A binder for the core-binding domain of the tyrosine recombinase XerC, from Escherichia coli O1:K1 / APEC, has to deal with two kinds of chemistry at once. The site is mostly helical, with aliphatic and aromatic side chains lying close to charged ones of both signs. Covering the hydrophobic surface therefore risks stripping water from groups that need polar partners.

The target sequence is: TDLHTDVERYLRYLSVERQLSPITLLNYQRQLEAIIHFASENGLQSWQQCDVTMVRNFAVRSRRKGLGAASLALRLSALRSFFDWLV

The starting design, a 63-residue minibinder, is: SIREHIRDQIKIDYNMKVIDLMIKYILKKGAALESSKADVIRQYLEEYAQITREFEAAMAAVQ

In silico complex, binder last:
């Protein structure tokens, strides 16, 4: 889907142009896969369809699944970096 | 610690506010004439910088 395509392009950008370590890239990939899964369950076909309500619901669900505040902050930071790249 | 938990909440709030901004500007840039996209990006960066200054002030206040 367009969701996976954009994330794959972003991860390639991080690897090739920013030369982030493999461990850091794996961390970003894990964080972004979680939101792709959530977005797909909600019928999203492209990131242009994303709204703040979806991101809020993702955050709430993550906390309900037991994610701590520090971990959620890190996950949202990874998402923020991805969206910055999309702008 | 209570201070660390407060910092984590400030970080969450910051990320949500910036993501909200980013969603707005993804749409605005997509709708803009090519000749206007540089101005759209400039506006985005100005608003992002302001939100970041508020975040930095909030983090400093926890000290």
């Amino acid at each position: 889907t367009d969701l996976h395509t954009d994330v794959e392009r972003y991860l390639r950008y991080l690897s090739v142009e920013r030369q982030l370590s493999p461990i850091t890239l794996l961390n970003y990939q894990r964080q972004l896969e979680a939101i792709i899964h959530f977005a797909s369950e909600n019928g999203l076909q492209s990131w242009q369809q994303c709204d703040v309500t979806m991101v809020r619901n993702f955050a709430v669900r993550s906390r309900r699944k037991g994610l701590g505040a520090a971990s959620l902050a890190l996950r949202l930071s990874a998402l923020r970096s991805f969206f910055d790249w999309l702008v | 610690s209570i201070r660390e938990h407060i910092r984590d909440q400030i970080k969450i709030d910051y990320n949500m506010k910036v993501i909200d901004l980013m969603i707005k500007y993804i749409l605005k840039k997509g709708a803009a004439l090519e000749s206007s996209k540089a101005d759209v990006i400039r506006q985005y960066l100005e608003e992002y910088a302001q939100i970041t200054r508020e975040f930095e002030a909030a983090m400093a206040a926890v000290q």

Every structure and binding outcome here comes from a prediction, and none is measured.

The binder lays its first helix along the site, from Asp8 on the target's Ala69 and Ala70 to Lys29 on the target's Val87. Its second helix presents Tyr44 and Tyr48 to the target's Asp84 and Arg80, respectively. Each variant is compared with the parent sequence, meaning the best design up to that point.

When tyrosine 48 is changed to arginine, predicted binding weakens sharply. The tyrosine hydrogen-bonds to the target's Arg80. The arginine forms a salt bridge with the target's Asp84, but also brings its positive charge close to Arg80. The lost hydrogen bond and the repulsion apparently outweigh the new ion pair.

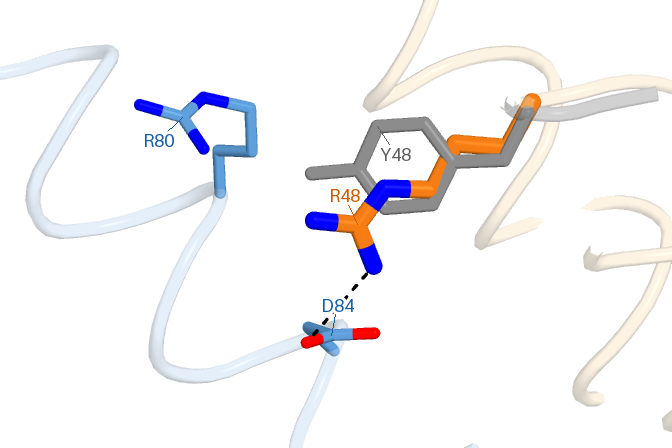
Tyrosine 48 to arginine, with the old side chain in gray, the new one in orange, and the target's Arg80 and Asp84 in blue. Throughout, dashed lines are the polar contacts of just the one model drawn; a bond that most other predictions lack is treated as absent in the text.

For leucine 33 to proline, the computed result is a large setback. Neither residue makes steady contact with the target from this binder loop, yet the interface shifts: among other changes, the binder's Asn15 loses its hydrogen bond to the backbone of the target's Ala73. Proline restricts the backbone and may alter how the helices sit, though the contacts do not establish this.

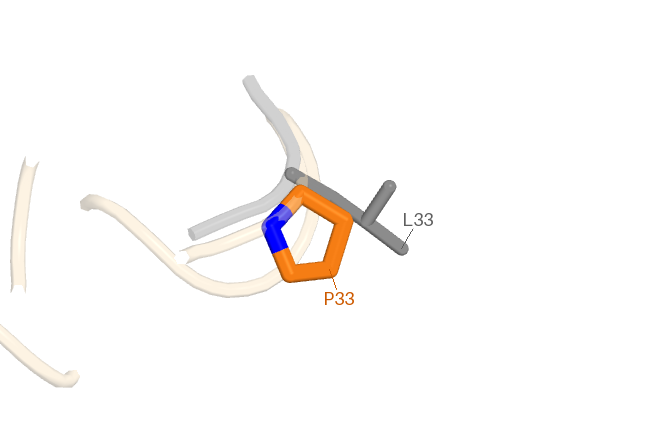
Leucine 33 to proline, with the old binder laid onto the new pose and no target residue near enough to draw.

Changing isoleucine 23 to valine is expected to leave the binder holding less tightly. From the first helix, isoleucine rests against the target's Cys50, Asp51 and Val52, whereas valine, a carbon shorter, no longer reaches Cys50. Other contacts come and go, including a new salt bridge from the binder's Asp20 to the target's Arg56, but the gains seem not to repay the losses.

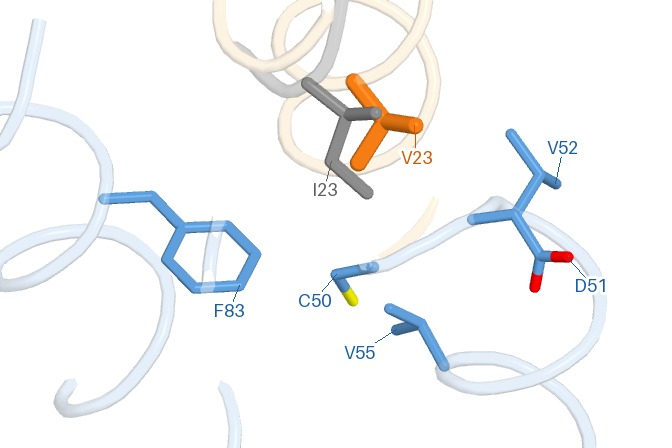
Isoleucine 23 to valine, beside the target's Cys50, Asp51, Val52, Val55 and Phe83.

If leucine 45 is changed to arginine, modelled binding goes up. The leucine, on the second helix, has no lasting contact with the target, while arginine reaches the target's Asp84 and forms a salt bridge. Unlike arginine at position 48, it does so without crowding the target's Arg80 or giving up a hydrogen bond, which plausibly explains the difference. Arg45 is carried forward in the parent sequence.

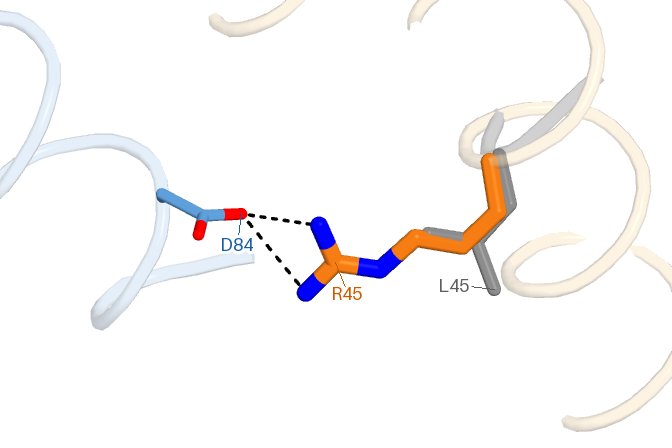
Leucine 45 to arginine, with the target's Asp84.

Predicted binding after the edit of isoleucine 19 to glutamine deteriorates badly. Ile19 sits in the middle of the first helix's binding face, among the target's Val55, Leu79, Arg80 and Phe83. With glutamine, the binder cannot be placed reliably, so there are no new contacts to read. A likely cause is the cost of burying an amide in largely nonpolar surroundings.

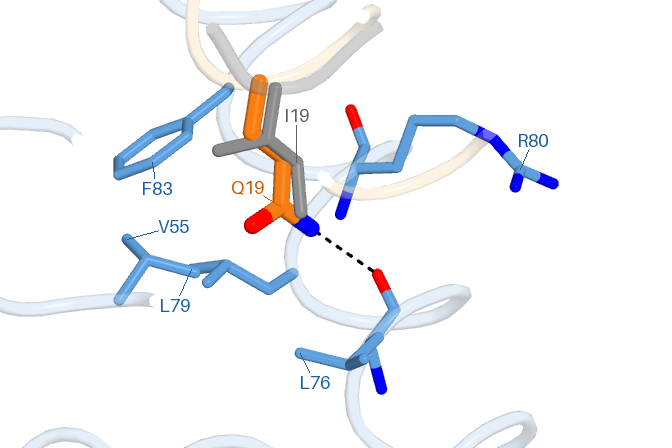
Isoleucine 19 to glutamine, among the target's Val55, Leu76, Leu79, Arg80 and Phe83.

The next edit is methionine 16 to leucine, and the computed hold on the target is tighter. Methionine, on the first helix, touches the target's Val55, Arg56 and Leu76, and leucine keeps Arg56 and Leu76. The contacts alone do not explain the gain. Leucine favors helices and has less flexibility to lose on binding, which may help. Leu16 joins Arg45 in the parent sequence.

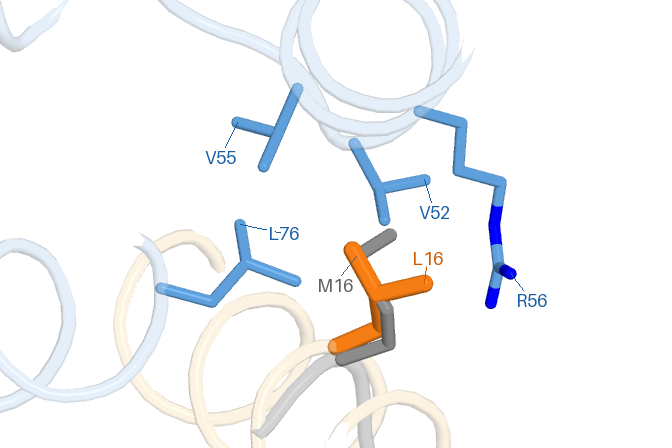
Methionine 16 to leucine, near the target's Val52, Val55, Arg56 and Leu76.

When isoleucine 26 is changed to methionine, predicted binding probably weakens, though this outcome is less certain. Both side chains, late in the first helix, lie against the target's Phe83, Leu86 and Val87. With the partners unchanged, any loss might reflect the cost of ordering a more flexible chain.

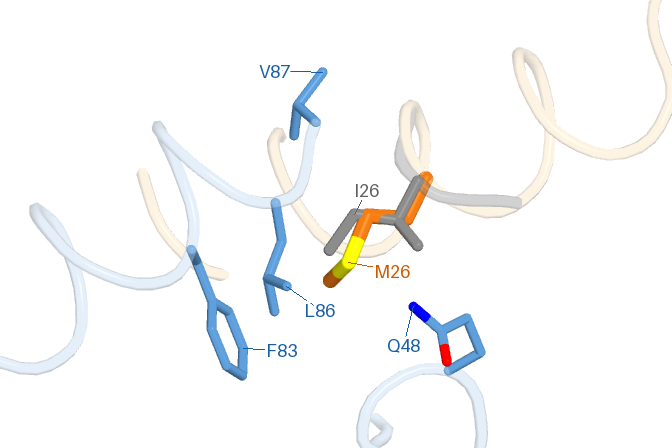
Isoleucine 26 to methionine, with the target's Gln48, Phe83, Leu86 and Val87.

Arginine 45 to glutamine amounts to a predicted setback. The salt bridge to the target's Asp84 disappears, and glutamine finds no steady partner in its place. Since both leucine and glutamine fall short of arginine here, the benefit seems to need charge and reach, beyond simply being polar.

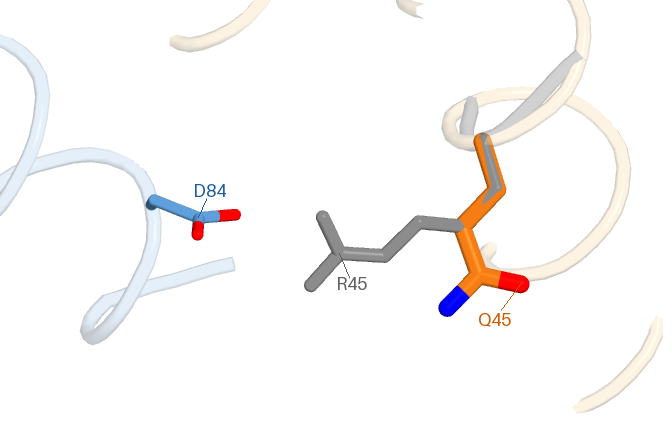
Arginine 45 to glutamine, with the target's Asp84.

Changing tyrosine 48 to aspartate is expected to leave the binder far less tightly bound. An acid might seem a natural partner for the target's Arg80, but the short aspartate loses the tyrosine's hydrogen bond to that residue and lies near the target's Asp84. Either charge tried at position 48 thus meets a like charge, which suggests why a neutral hydroxyl suits it.

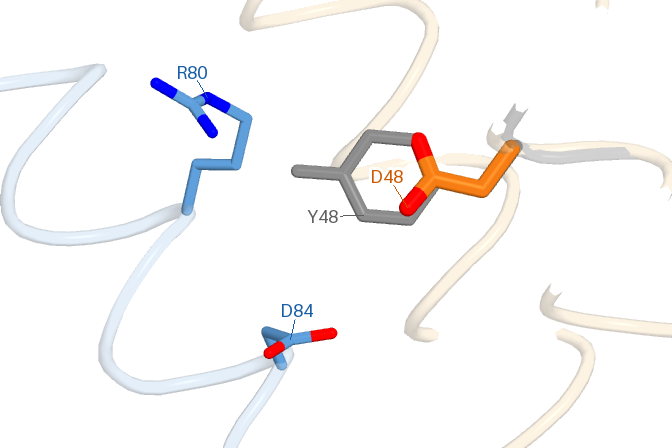
Tyrosine 48 to aspartate, with the target's Arg80 and Asp84.

If isoleucine 19 is changed to tryptophan, computed binding drops steeply. Isoleucine's fit against the target's Val55, Leu79, Arg80 and Phe83 gives way to a complex too uncertain to interpret. The indole is presumably too bulky for the space. Taken with the glutamine variant, this implies that both size and nonpolar character matter here.

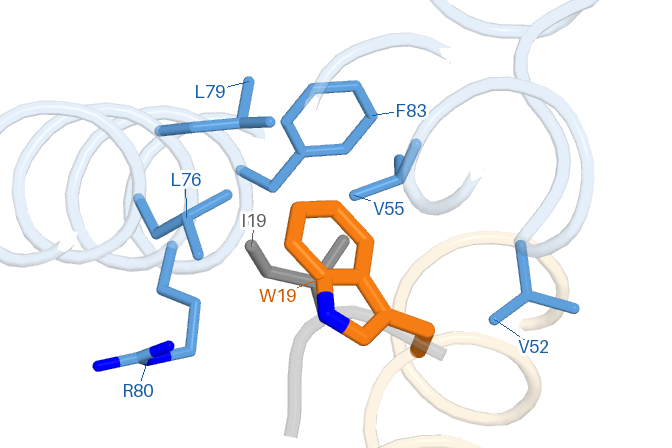
Isoleucine 19 to tryptophan, among the target's Val52, Val55, Leu76, Leu79, Arg80 and Phe83.

Modelled binding after the edit of aspartate 8 to serine remains comparable. Aspartate, early in the first helix, lies against the target's Ala69 and Ala70, and serine retains only Ala69. The carboxylate has no salt bridge to lose, and the Ala70 contact appears to be worth little. The parent sequence keeps Asp8.

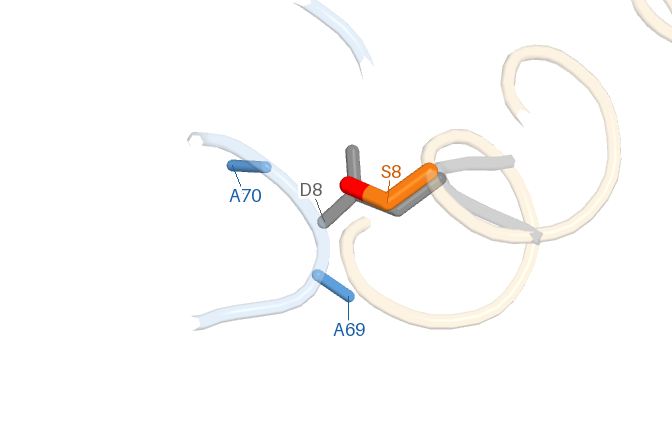
Aspartate 8 to serine, beside the target's Ala69 and Ala70.

With tyrosine 44 to phenylalanine, the predicted effect is a looser hold. The ring still rests on the target's Val87, but removing the hydroxyl removes the hydrogen bond to the target's Asp84. The binder's Lys29 also stops packing against Val87. So small a chemical change points to the hydrogen bond as a real contributor in the model.

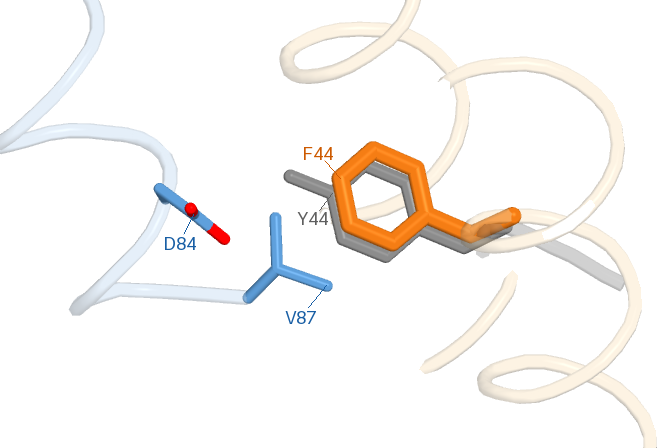
Tyrosine 44 to phenylalanine, with the target's Asp84 and Val87.

When aspartate 8 is changed to leucine, the association is predicted to weaken. Leucine touches the same target residues, Ala69 and Ala70, but the binder's Ile12 slips off the target's Ala69, and its Asn15 off the target's Ser77. The cost may lie in this disturbance farther along the helix.

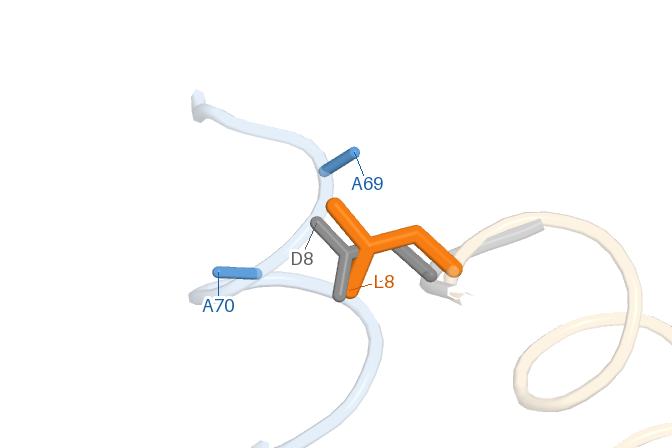
Aspartate 8 to leucine, beside the target's Ala69 and Ala70.

For serine 36 to glutamine, the computed result is a neutral change. Neither side chain engages the target steadily from this position on the second helix, and the rest of the interface is undisturbed. One polar residue seems to serve as well as the other, and Ser36 stays.

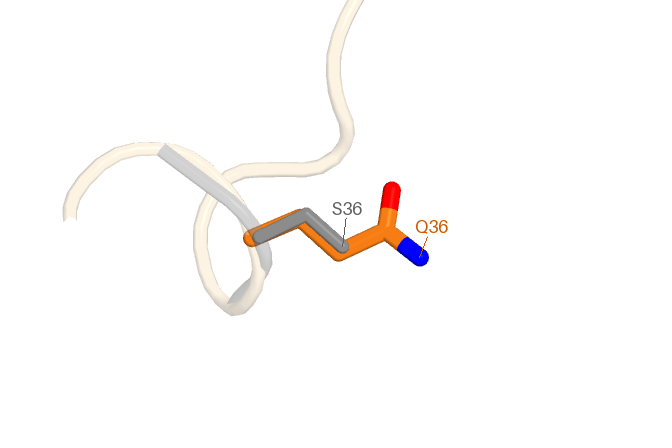
Serine 36 to glutamine, with no target residue close enough to draw.

Changing methionine 22 to serine is expected to leave the binder more tightly bound. Methionine spreads from the first helix across the target's Arg80, Phe83, Asp84 and Val87, whereas serine touches only Phe83. Meanwhile, the binder's Tyr48 settles against the target's Asp84, and its Ile23 against Phe83. One reading is that methionine crowds the target's charged pair, and a small polar residue makes room for other partners. Ser22 is carried forward with Leu16 and Arg45.

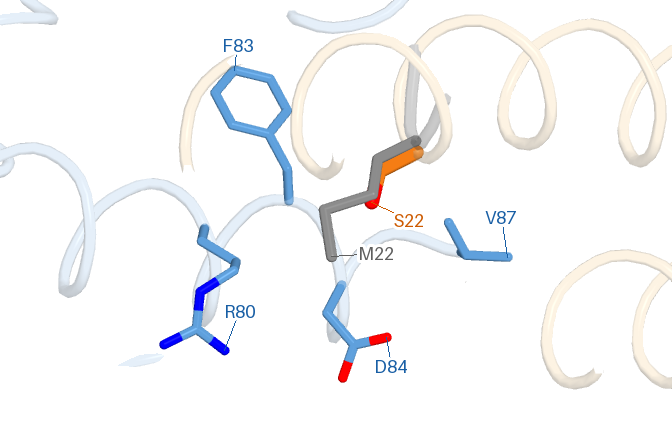
Methionine 22 to serine, with the target's Arg80, Phe83, Asp84 and Val87.

If aspartate 8 is changed to phenylalanine, predicted binding stays about level. The ring meets the target's Ala69 and Ala70 as aspartate does, while the binder's Lys11 loses touch with the target's Ala73. Because phenylalanine is tolerated, neither bulk nor hydrophobicity alone accounts for leucine's result here. Asp8 again remains.

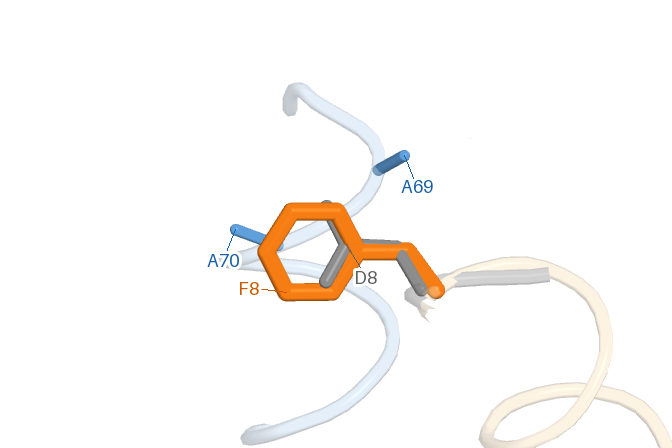
Aspartate 8 to phenylalanine, beside the target's Ala69 and Ala70.

Computed binding after the edit of tyrosine 44 to glutamate deteriorates severely. Tyrosine offers a hydrogen bond to the target's Asp84 and a ring to its Val87, and with glutamate no dependable arrangement of the complex emerges. Glutamate would presumably forfeit both and set a negative charge near Asp84, consistent with a heavier penalty than phenylalanine pays.

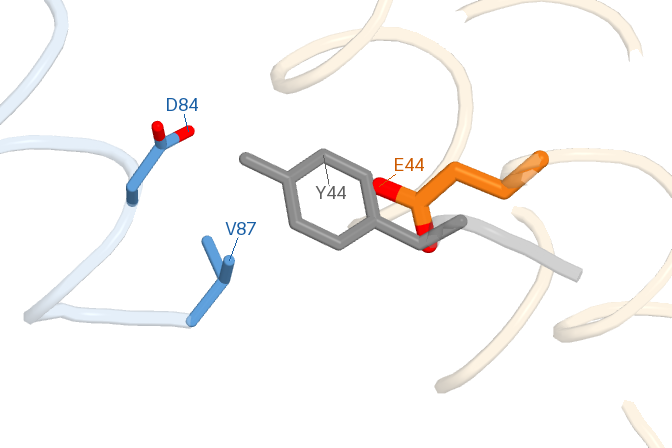
Tyrosine 44 to glutamate, with the target's Asp84 and Val87.

With isoleucine 12 to phenylalanine, the modelled hold on the target is looser. Isoleucine, on the first helix, nestles among the target's Ala69, Leu72, Ala73 and Leu76. Phenylalanine keeps the leucines but trades Ala69 and Ala73 for the target's Ala59, and the binder's Asn15 loses its hydrogen bond to the Ala73 backbone. The larger ring appears to nudge this stretch of helix out of place.

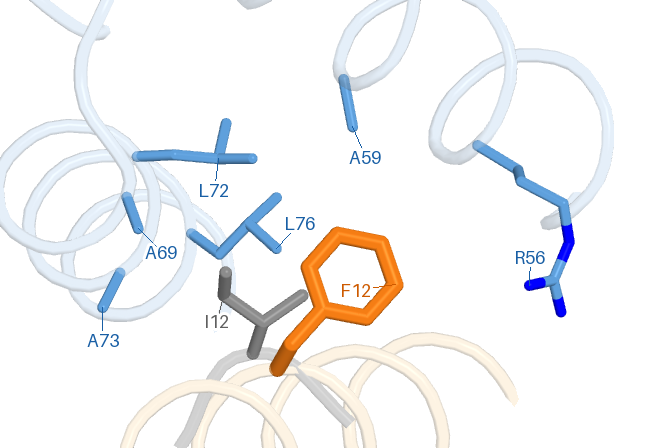
Isoleucine 12 to phenylalanine, among the target's Arg56, Ala59, Ala69, Leu72, Ala73 and Leu76.

The best design overall combines leucine 45 to arginine, methionine 16 to leucine and methionine 22 to serine. It is predicted to bind far better than the starting design, and its interface is modelled with confidence.

Its sequence is: SIREHIRDQIKIDYNLKVIDLSIKYILKKGAALESSKADVIRQYREEYAQITREFEAAMAAVQ

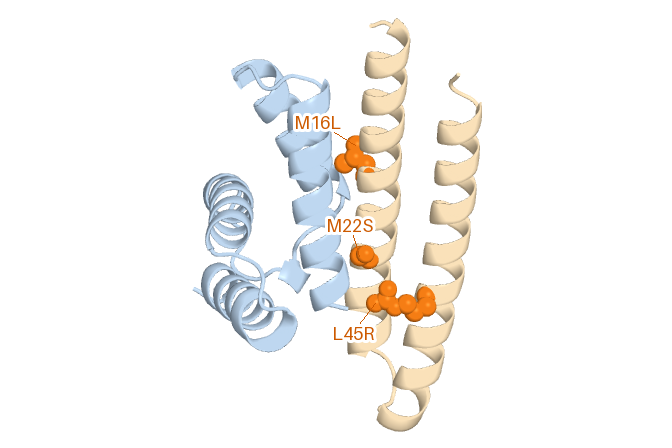
The whole final complex, with the target in pale blue, the binder in pale orange, and the side chains that differ from the start as orange spheres.

Against this target, the predictions favor a row of branched aliphatic side chains on the binder's first helix: Ile12, Leu16, Ile19, Ile23 and, less certainly, Ile26. These cover the target's nonpolar surface around Val52, Val55, Leu76, Phe83 and Leu86. Fit appears to count for more than bulk, since aromatic rings at positions 12 and 19, an amide at 19 and a shorter chain at 23 all lower predicted binding. Within that row, the binder's Asn15 hydrogen-bonds to the target's Arg80 and Ala73 backbone, although no variant tests it directly.

Around the target's Arg80 and Asp84, the predictions favor carefully placed polar groups on the binder: tyrosines at 44 and 48 for hydrogen bonds, arginine at 45 for a salt bridge, and a small serine in preference to methionine at 22. They argue against either charge at 48, an acid or a missing hydroxyl at 44, and proline in the loop at 33. Binder positions 8 and 36 look more forgiving, leucine at 8 aside, but none of the edits tried there brings a predicted gain.